A nanobody against a Chloroflexota antibiotic biosynthesis monooxygenase

The surface covered by this nanobody consisted of a helical stretch of the target, the loops beyond it and a few neighboring strand residues, with charged side chains set among hydrophobic ones. The target was an antibiotic biosynthesis monooxygenase from a Chloroflexota bacterium, and the sequence used may represent just one domain of the protein. All the structures and binding outcomes described here came from computational prediction, and none was measured.

Target sequence: MTLEGRIRSVLLLQPRDGDYDALVALFKQHDILGLAMREAGCLNAELQVPVNRTGPIVVTAVWTSAAGYAAWRSHPVRERLSTDIERLTERAPESIAGGVYTIAAAVG

Starting nanobody sequence: QVQLQESGGGSVQAGGSLKLSCAASGRIRRIYNMGWFRQAPGQDREFVATISYGGSTEYADSVKGRFTISRDNAKNTGYLQMNSLKPEDTAVYYCAADITYFRASRDDFAYWGQGTQVTVSS

The two are predicted to dock like this:
């Protein structure tokens, strides 16, 4: 399956007090990435910790379409977990400049 | 799930002031972010200002010092005070909001109003 033409989202989360493990655990406990796959138009997703554990966690996903991503943005789990994610992050994620992109080229 | 209604638009002479309001309604636990964007004819929608639930603000360079974004969390209402208006501020102004904490970027809002026209004549 080629990803060219699909939508990629990139969310950046700066862990509070450098606690990368707490954010990773939250995502795993609630299977946040799996919910996106099962209940929205997500084709794949990853939560990435910087190798040097400096800077933000990257949450990235590929979506079937803009509509699939829109369904995820309004998914109830996101509202339900917002307080926990806010408690575990140092500042608002949008201030770290992630984005939503069209995949212009892909291999694999 | 969330509806946004802008008000306060209209016509004003250059140098004047207007205050826009954005009332949010529906099933809302918390509006984490509210923002204002604008679109002039034949141009892309552009960022104007955002404000977080905690009051942290960001402004486009073209409006810094002239526009002030604020919000009343108890009323789920946002405001944009626009002072020293210029003809180039003429546009349809859109309110935006998000009810979740984590969104990808400044422009990645889930909910948008229908817009209110602001016209600044010279």
């Amino acid at each position: 399956m080629t990803l060219e033409g699909r939508i990629r989202s990139v969310l950046l989360l700066q862990p509070r007090d450098g606690d990368y493990d707490a954010l990773v655990a939250l995502f795993k406990q609630h299977d946040i990435l799996g919910l996106a796959m099962r209940e929205a138009g997500c084709l794949n997703a990853e939560l990435q910790v910087p190798v040097n554990r400096t800077g933000p966690i990257v949450v990235t996903a590929v979506w079937t379409s803009a509509a699939g991503y829109a369904a995820w943005r309004s998914h109830p789990v996101r509202e339900r977990l917002s307080t926990d994610i806010e408690r575990l992050t140092e500042r608002a994620p949008e201030s770290i400049a992630g984005g939503v992109y069209t995949i212009a080229a892909a291999v694999g | 799930q969330v509806q946004l209604q802008e008000s306060g638009g209209g016509s004003v002479q250059a140098g004047g002031s207007l205050k826009l309001s954005c009332a949010a309604s529906g099933r809302i636990r918390r509006i984490y972010n509210m923002g204002w964007f604008r679109q002039a004819p034949g141009q892309d929608r552009e960022f104007v200002a955002t404000i977080s639930y905690g009051g942290s603000t960001e402004y486009a360079d073209s409006v810094k010092g002239r526009f002030t974004i604020s919000r009343d969390n108890a009323k789920n209402t946002g405001y944009l005070q626009m002072n020293s208006l210029k003809p180039e501020d003429t546009a349809v102004y859109y309110c935006a909001a998000d009810i979740t904490y984590f969104r990808a970027s400044r422009d990645d809002f889930a909910y948008w109003g229908q817009g209110t026209q602001v016209t600044v004549s010279s």

Residues were numbered sequentially along each chain, without an antibody numbering scheme. The starting nanobody met the target through CDR1 and CDR3. In CDR1, its R30 formed a salt bridge with target E86, and its Y32 lay against target S82. CDR3 ran past target R78 and E79, reached the strand at G99 and came back alongside Y69 and R73. Each mutant was made from the best design up to that point, called the parent, and was compared with it.

With F102G, in the binder's CDR3, predicted binding was weaker. The phenylalanine had rested against target L11, R78, I85 and P93, while its backbone made a hydrogen bond to R78. The glycine mutant could not be placed reliably on the target, so its contacts were unknown. Glycine removes the side chain and loosens the backbone, and either effect could plausibly have unsettled a loop seated on a largely hydrophobic patch. The starting design remained the parent.

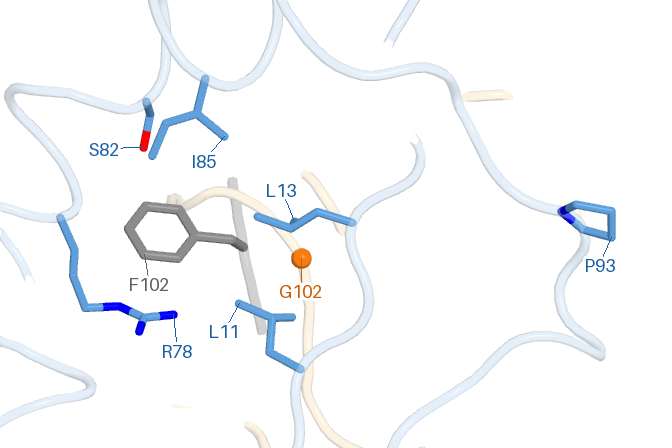
F102G near target L11, R78, I85 and P93, with the old side chain in gray, the new residue in orange and the target's residues in blue. Throughout, dashed lines are the polar contacts of just the one model drawn; the text counts only contacts that most of the models share.

T100A, two positions earlier in the same loop, came out ahead in the prediction. Threonine had touched both R78 and E79 of the target, whereas alanine touched only R78. Elsewhere, binder D98 gained a salt bridge with target R78, and binder Y32 gained a hydrogen bond to target T83. The binder also gave up the salt bridge from its R30 to target E86 and a hydrogen bond from its Y101 to target T89. One reading was that the smaller side chain let the loop settle more comfortably against the helix. T100A was carried forward.

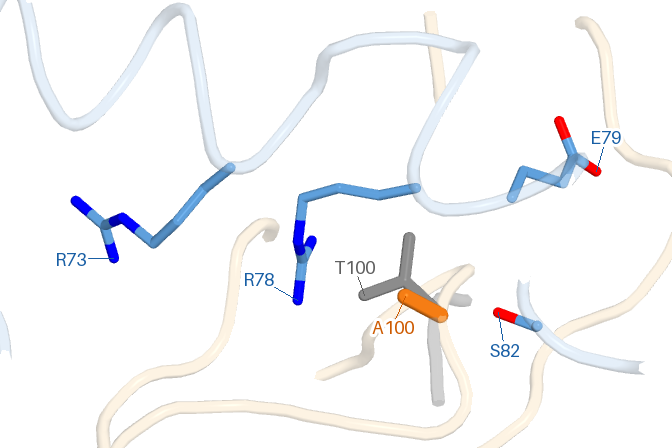
T100A shown with target R73, R78, E79 and S82.

A100L was predicted to impair binding severely. Where the binder's alanine had fitted against target R78, leucine left the complex without a dependable arrangement. There were no new contacts to inspect, but a simple inference was that the larger, branched side chain needed more room than the helix allowed. Alanine stayed.

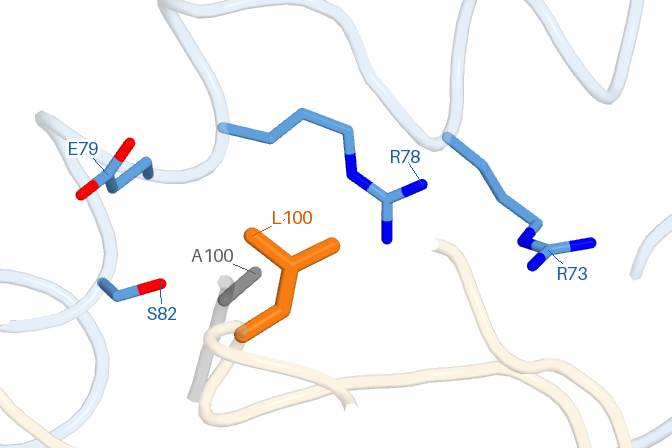
A100L shown with target R73, R78, E79 and S82.

D108Y, further along CDR3, fell far behind the parent in the prediction. The binder's aspartate had lain against target Y69, hydrogen-bonded to it and formed a salt bridge with target R73. Tyrosine touched target Y69 and V100 and made a backbone hydrogen bond to R73, but both polar interactions of the aspartate were gone. Binder R30 recovered its salt bridge with target E86, while hydrogen bonds from binder Y32 to target T83 and from binder A104 to target G98 disappeared. The ring's added surface apparently could not replace a well-placed negative charge, and the mutation was dropped.

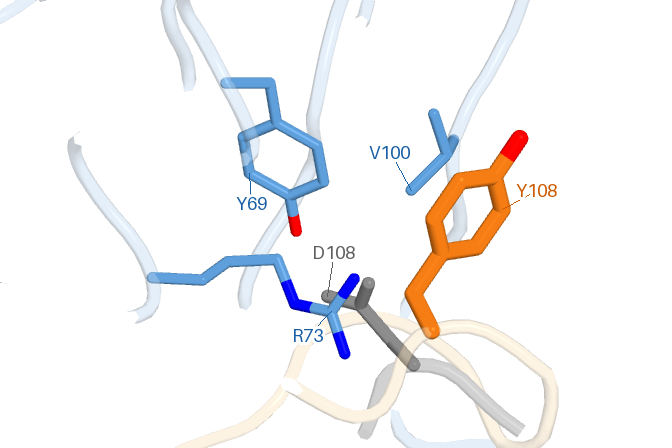
D108Y shown with target Y69, R73 and V100.

N33L, in CDR1, left predicted binding essentially unchanged. In this parent the binder's asparagine only grazed target E94, and leucine found no lasting partner. Binder R30 and Y32 picked up hydrogen bonds to the target helix, while binder Y101 lost its bond to the backbone of target R91 and binder A110 lost touch with target R73. These shifts may have offset one another, and the asparagine itself seemed to have been contributing little. The parent was kept.

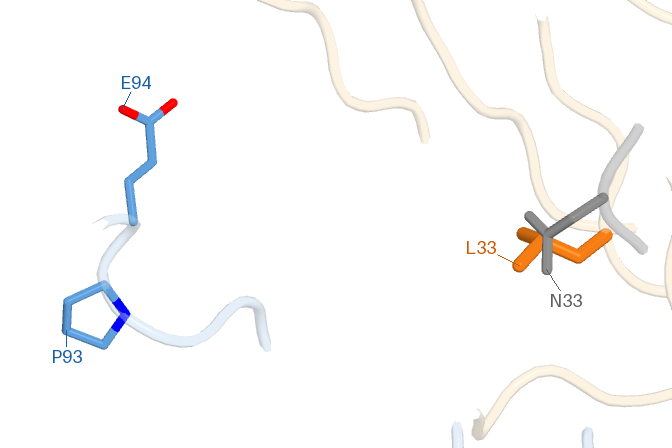
N33L shown with target P93 and E94.

For D108R, predicted binding was much weaker. The mutation replaced the binder aspartate that engaged target Y69 and R73 with a long, positively charged side chain, and no trustworthy binding geometry emerged. Reversing the charge would be expected to turn the attraction to R73 into repulsion, although that remained an inference from the parent's structure. Aspartate was retained.

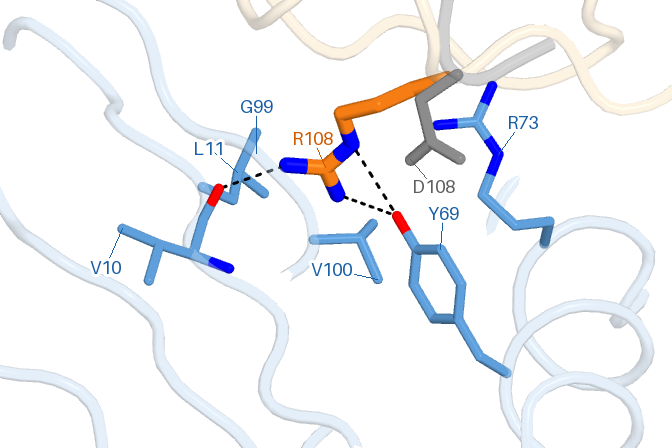
D108R shown with target L11, Y69, R73 and V100.

Y101L, in CDR3, was predicted to impair binding greatly. The binder's tyrosine had spread across target S82, I85, E86 and P93, and had hydrogen-bonded to the backbone of R91. Leucine preserved the bond from its own backbone to S82, but its side chain lay against E86 alone. Being shorter and lacking a hydroxyl, it presumably could not span the distance from the helix to the following loop. The tyrosine stayed in place.

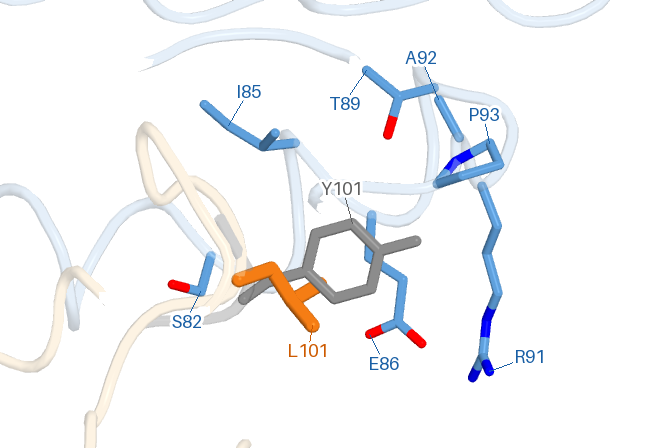
Y101L shown with target S82, I85, E86, R91 and P93.

Predicted binding was stronger with I99L, also in CDR3. Isoleucine and leucine both sat against target E79, and no new contact appeared. In fact, binder R29 lost contact with target E79, and binder Y32 and Y101 lost their hydrogen bonds to target T83 and R91, respectively. The contacts therefore did not explain the gain. Moving the side chain's branch point away from the backbone may have suited the loop's shape, but that was conjecture. The T100A/I99L design became the parent.

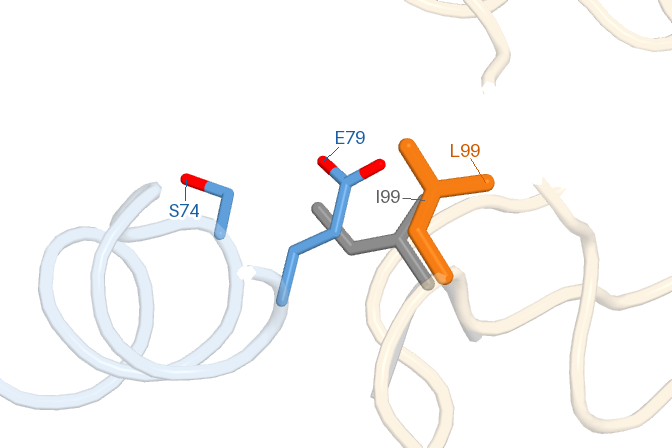
I99L shown with target S74 and E79.

D108Q came out far behind this new parent in the prediction. Glutamine touched only target V100, giving up the aspartate's hold on Y69 and R73. CDR1 gained polar contacts, including a salt bridge from binder R30 to target E86, but these did not rescue the mutant. Glutamine can form hydrogen bonds, yet it is longer than aspartate and uncharged, which suggested that polarity alone was insufficient here. The mutation was set aside.

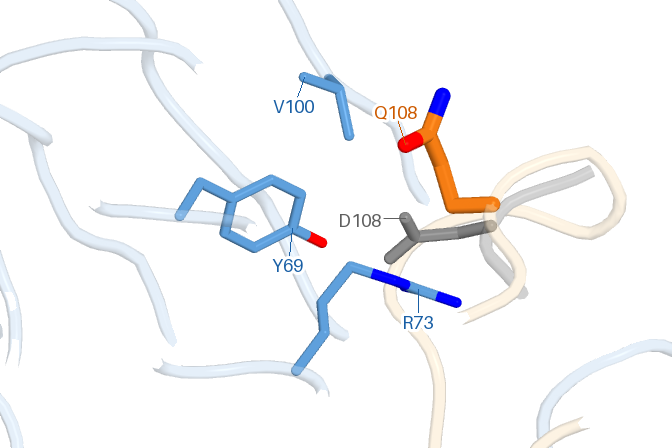
D108Q shown with target Y69, R73 and V100.

Y101E weakened predicted binding. In this parent the binder's tyrosine covered target S82, I85, E86, A92 and P93, with a hydrogen bond to the backbone of A92. Glutamate kept the contacts with S82 and E86 and formed a salt bridge with target R91, while binder Y32 regained its bond to target T83. However, the glutamate abandoned I85, A92 and P93 and brought its negative charge close to that of E86. The lost coverage and the repulsion probably outweighed the new ion pair, and the parent stood.

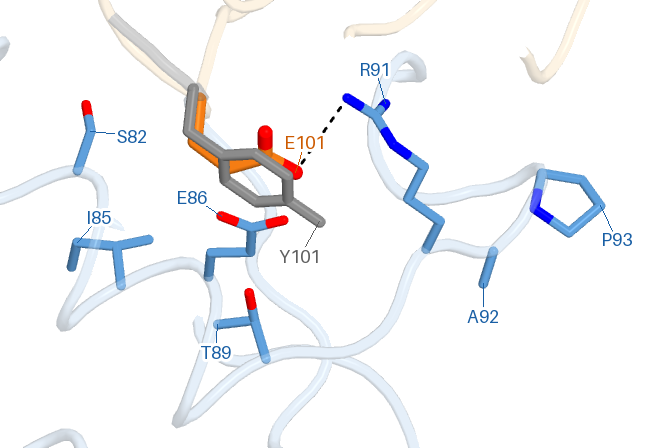
Y101E shown with target S82, I85, E86, R91, A92 and P93.

L99D also came out behind in the prediction. Aspartate lay against target E79, as the binder's leucine had, and binder R29 regained contact with that same glutamate. The contact pattern offered little explanation. Chemically, leucine can cover the nonpolar stem of a glutamate, whereas aspartate offers less hydrophobic surface and carries the same charge, which may have made it a poorer neighbor. Leucine was kept.

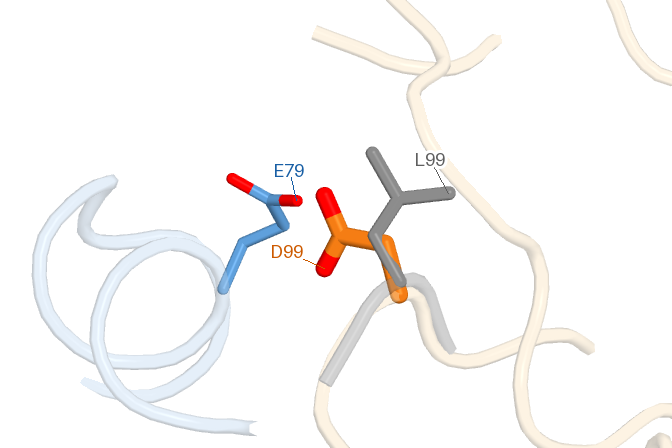
L99D shown with target E79.

Y101L, now made in the T100A/I99L parent, again gave much weaker predicted binding. Leucine retained only the backbone hydrogen bond to target S82 and contact with E86, losing the tyrosine's reach to I85, A92 and P93. Binder E58 also ended up near the like-charged target E94. A similar result in two backgrounds strengthened the inference that this site needed more than a hydrophobic side chain, and the mutation was again discarded.

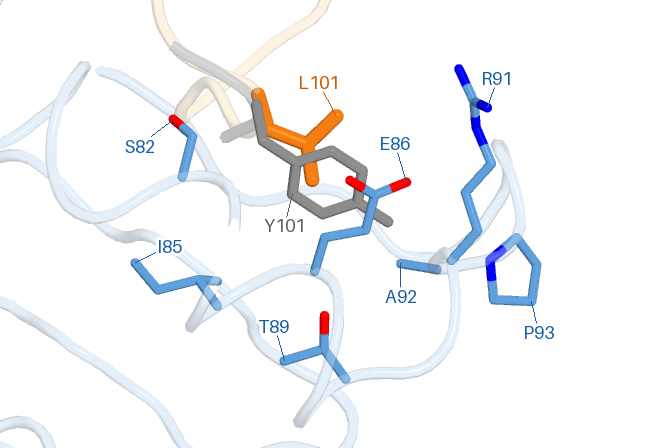
Y101L shown with target S82, I85, E86, A92 and P93.

N33D was predicted to improve binding. The binder's asparagine had only brushed target E94, but aspartate formed a salt bridge with target R91. Binder Y101 now also leaned against R91 and made a backbone hydrogen bond to it, and binder Y32 bonded to target E86. In exchange, binder R103 lost its salt bridge with target E94, and binder A104 lost its backbone bond to target G99. Since leucine at this position had made no real difference, the benefit probably came from the negative charge and the rearrangement around R91. The parent became T100A/I99L/N33D.

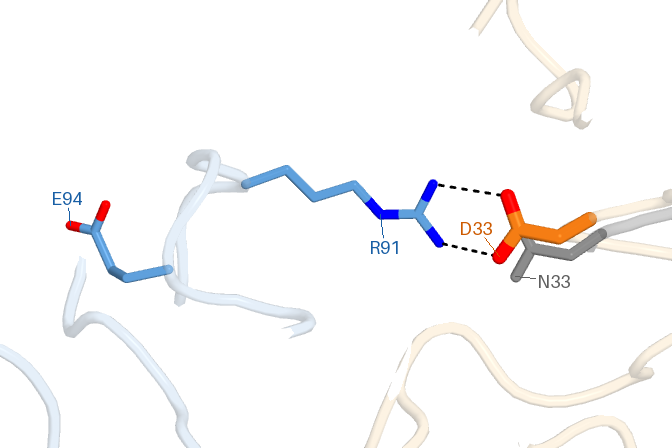
N33D shown with target R91 and E94.

With A100M, predicted binding fell sharply. Methionine touched target E79 as well as the R78 that alanine had contacted, and binder F102 newly reached target L13. Yet the salt bridge from binder D98 to target R78 broke, binder F102 lost its backbone hydrogen bond to R78, and binder Y101 no longer rested against target S82. Even a flexible side chain of this size seemed to push the loop out of its seat, so alanine remained.

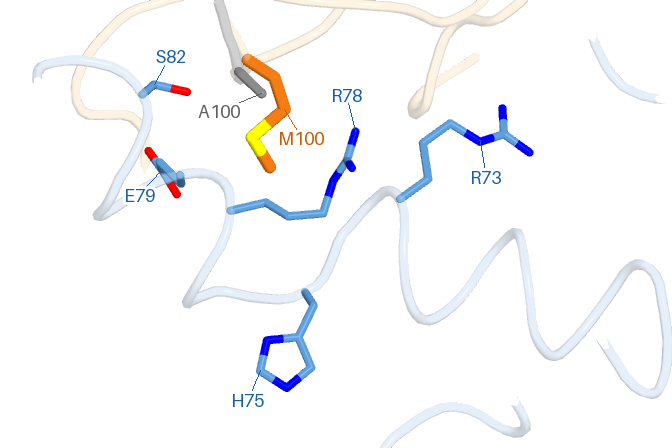
A100M shown with target R73, R78, E79 and S82.

A100F likewise landed far behind the parent in the prediction. The ring extended beyond alanine's contact with target R78 to reach I85, and binder F102 added contacts with target L13 and T89. The losses matched those seen with methionine: binder D98 and F102 gave up their polar bonds to target R78, and binder Y101 its side-chain contact with target S82. Extra hydrophobic contact apparently came at the cost of the loop's close fit, and the mutant was not kept.

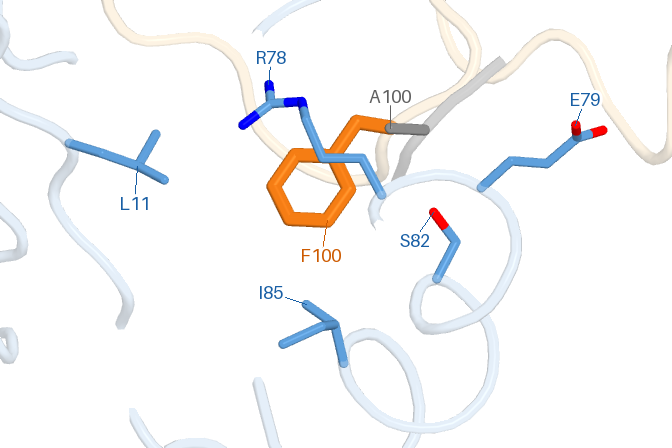
A100F shown with target L11, R78, E79 and I85.

R29S, in CDR1, came out about level with the parent in the prediction. The binder's arginine had made only glancing contact with target E79 and T83, and serine formed a hydrogen bond to E79. Neither the lost charge nor the new bond seemed to matter much, as might be expected at the edge of an interface. The parent kept its arginine.

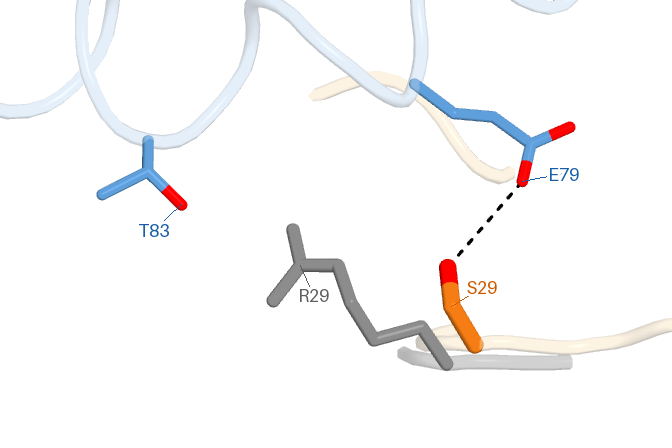
R29S shown with target E79 and T83.

D108I made predicted binding much weaker. Isoleucine nestled against target Y69, R73 and V100, but could reproduce neither the aspartate's hydrogen bond to Y69 nor its salt bridge with R73. Binder A104 regained its backbone bond to target G99, and binder R106 lost contact with target I96. As with the other replacements here, the missing carboxylate was the likeliest cause, and the parent was unchanged.

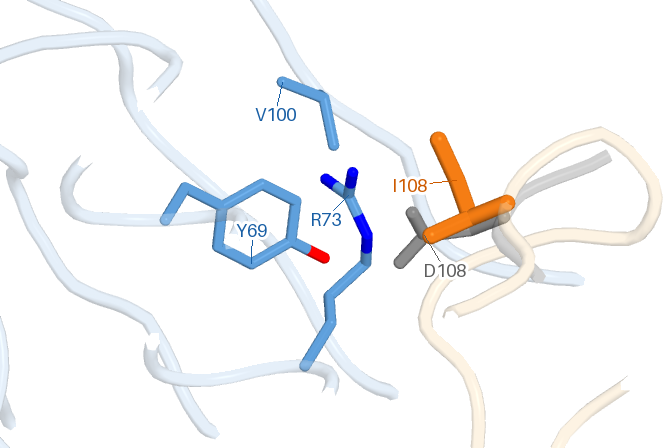
D108I shown with target Y69, R73 and V100.

The best design overall was thus T100A/I99L/N33D. Its predicted binding was far stronger than that of the starting nanobody, and its interface was modelled with confidence.

Final nanobody sequence: QVQLQESGGGSVQAGGSLKLSCAASGRIRRIYDMGWFRQAPGQDREFVATISYGGSTEYADSVKGRFTISRDNAKNTGYLQMNSLKPEDTAVYYCAADLAYFRASRDDFAYWGQGTQVTVSS

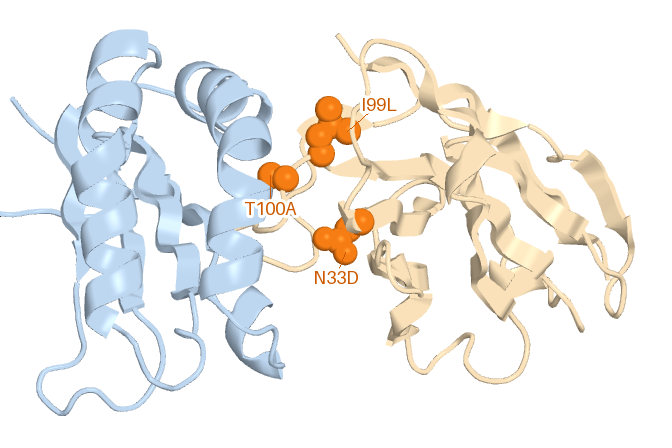
The whole final complex, with the target in pale blue, the binder in pale orange and the side chains that differ from the start as orange spheres.

For this target, the predictions favored an interface carried mainly by CDR3, with aromatic side chains at binder positions 101 and 102. Y101 spanned the helix and following loop, while F102 covered target L11, R78 and I85. Next to them, position 100 did best with a small alanine, alongside a salt bridge from binder D98 to target R78, and position 99 did best with leucine against target E79. The predictions also favored aspartates facing the target's arginines: binder D108 at R73 and Y69, which no tested substitute came close to matching, and binder D33 at R91. Position 29 tolerated serine. What they disfavored was bulk at binder position 100, an acidic side chain at 99 or 101, loss of either aromatic ring, and any trade of the charge at 108 for a neutral or positive side chain.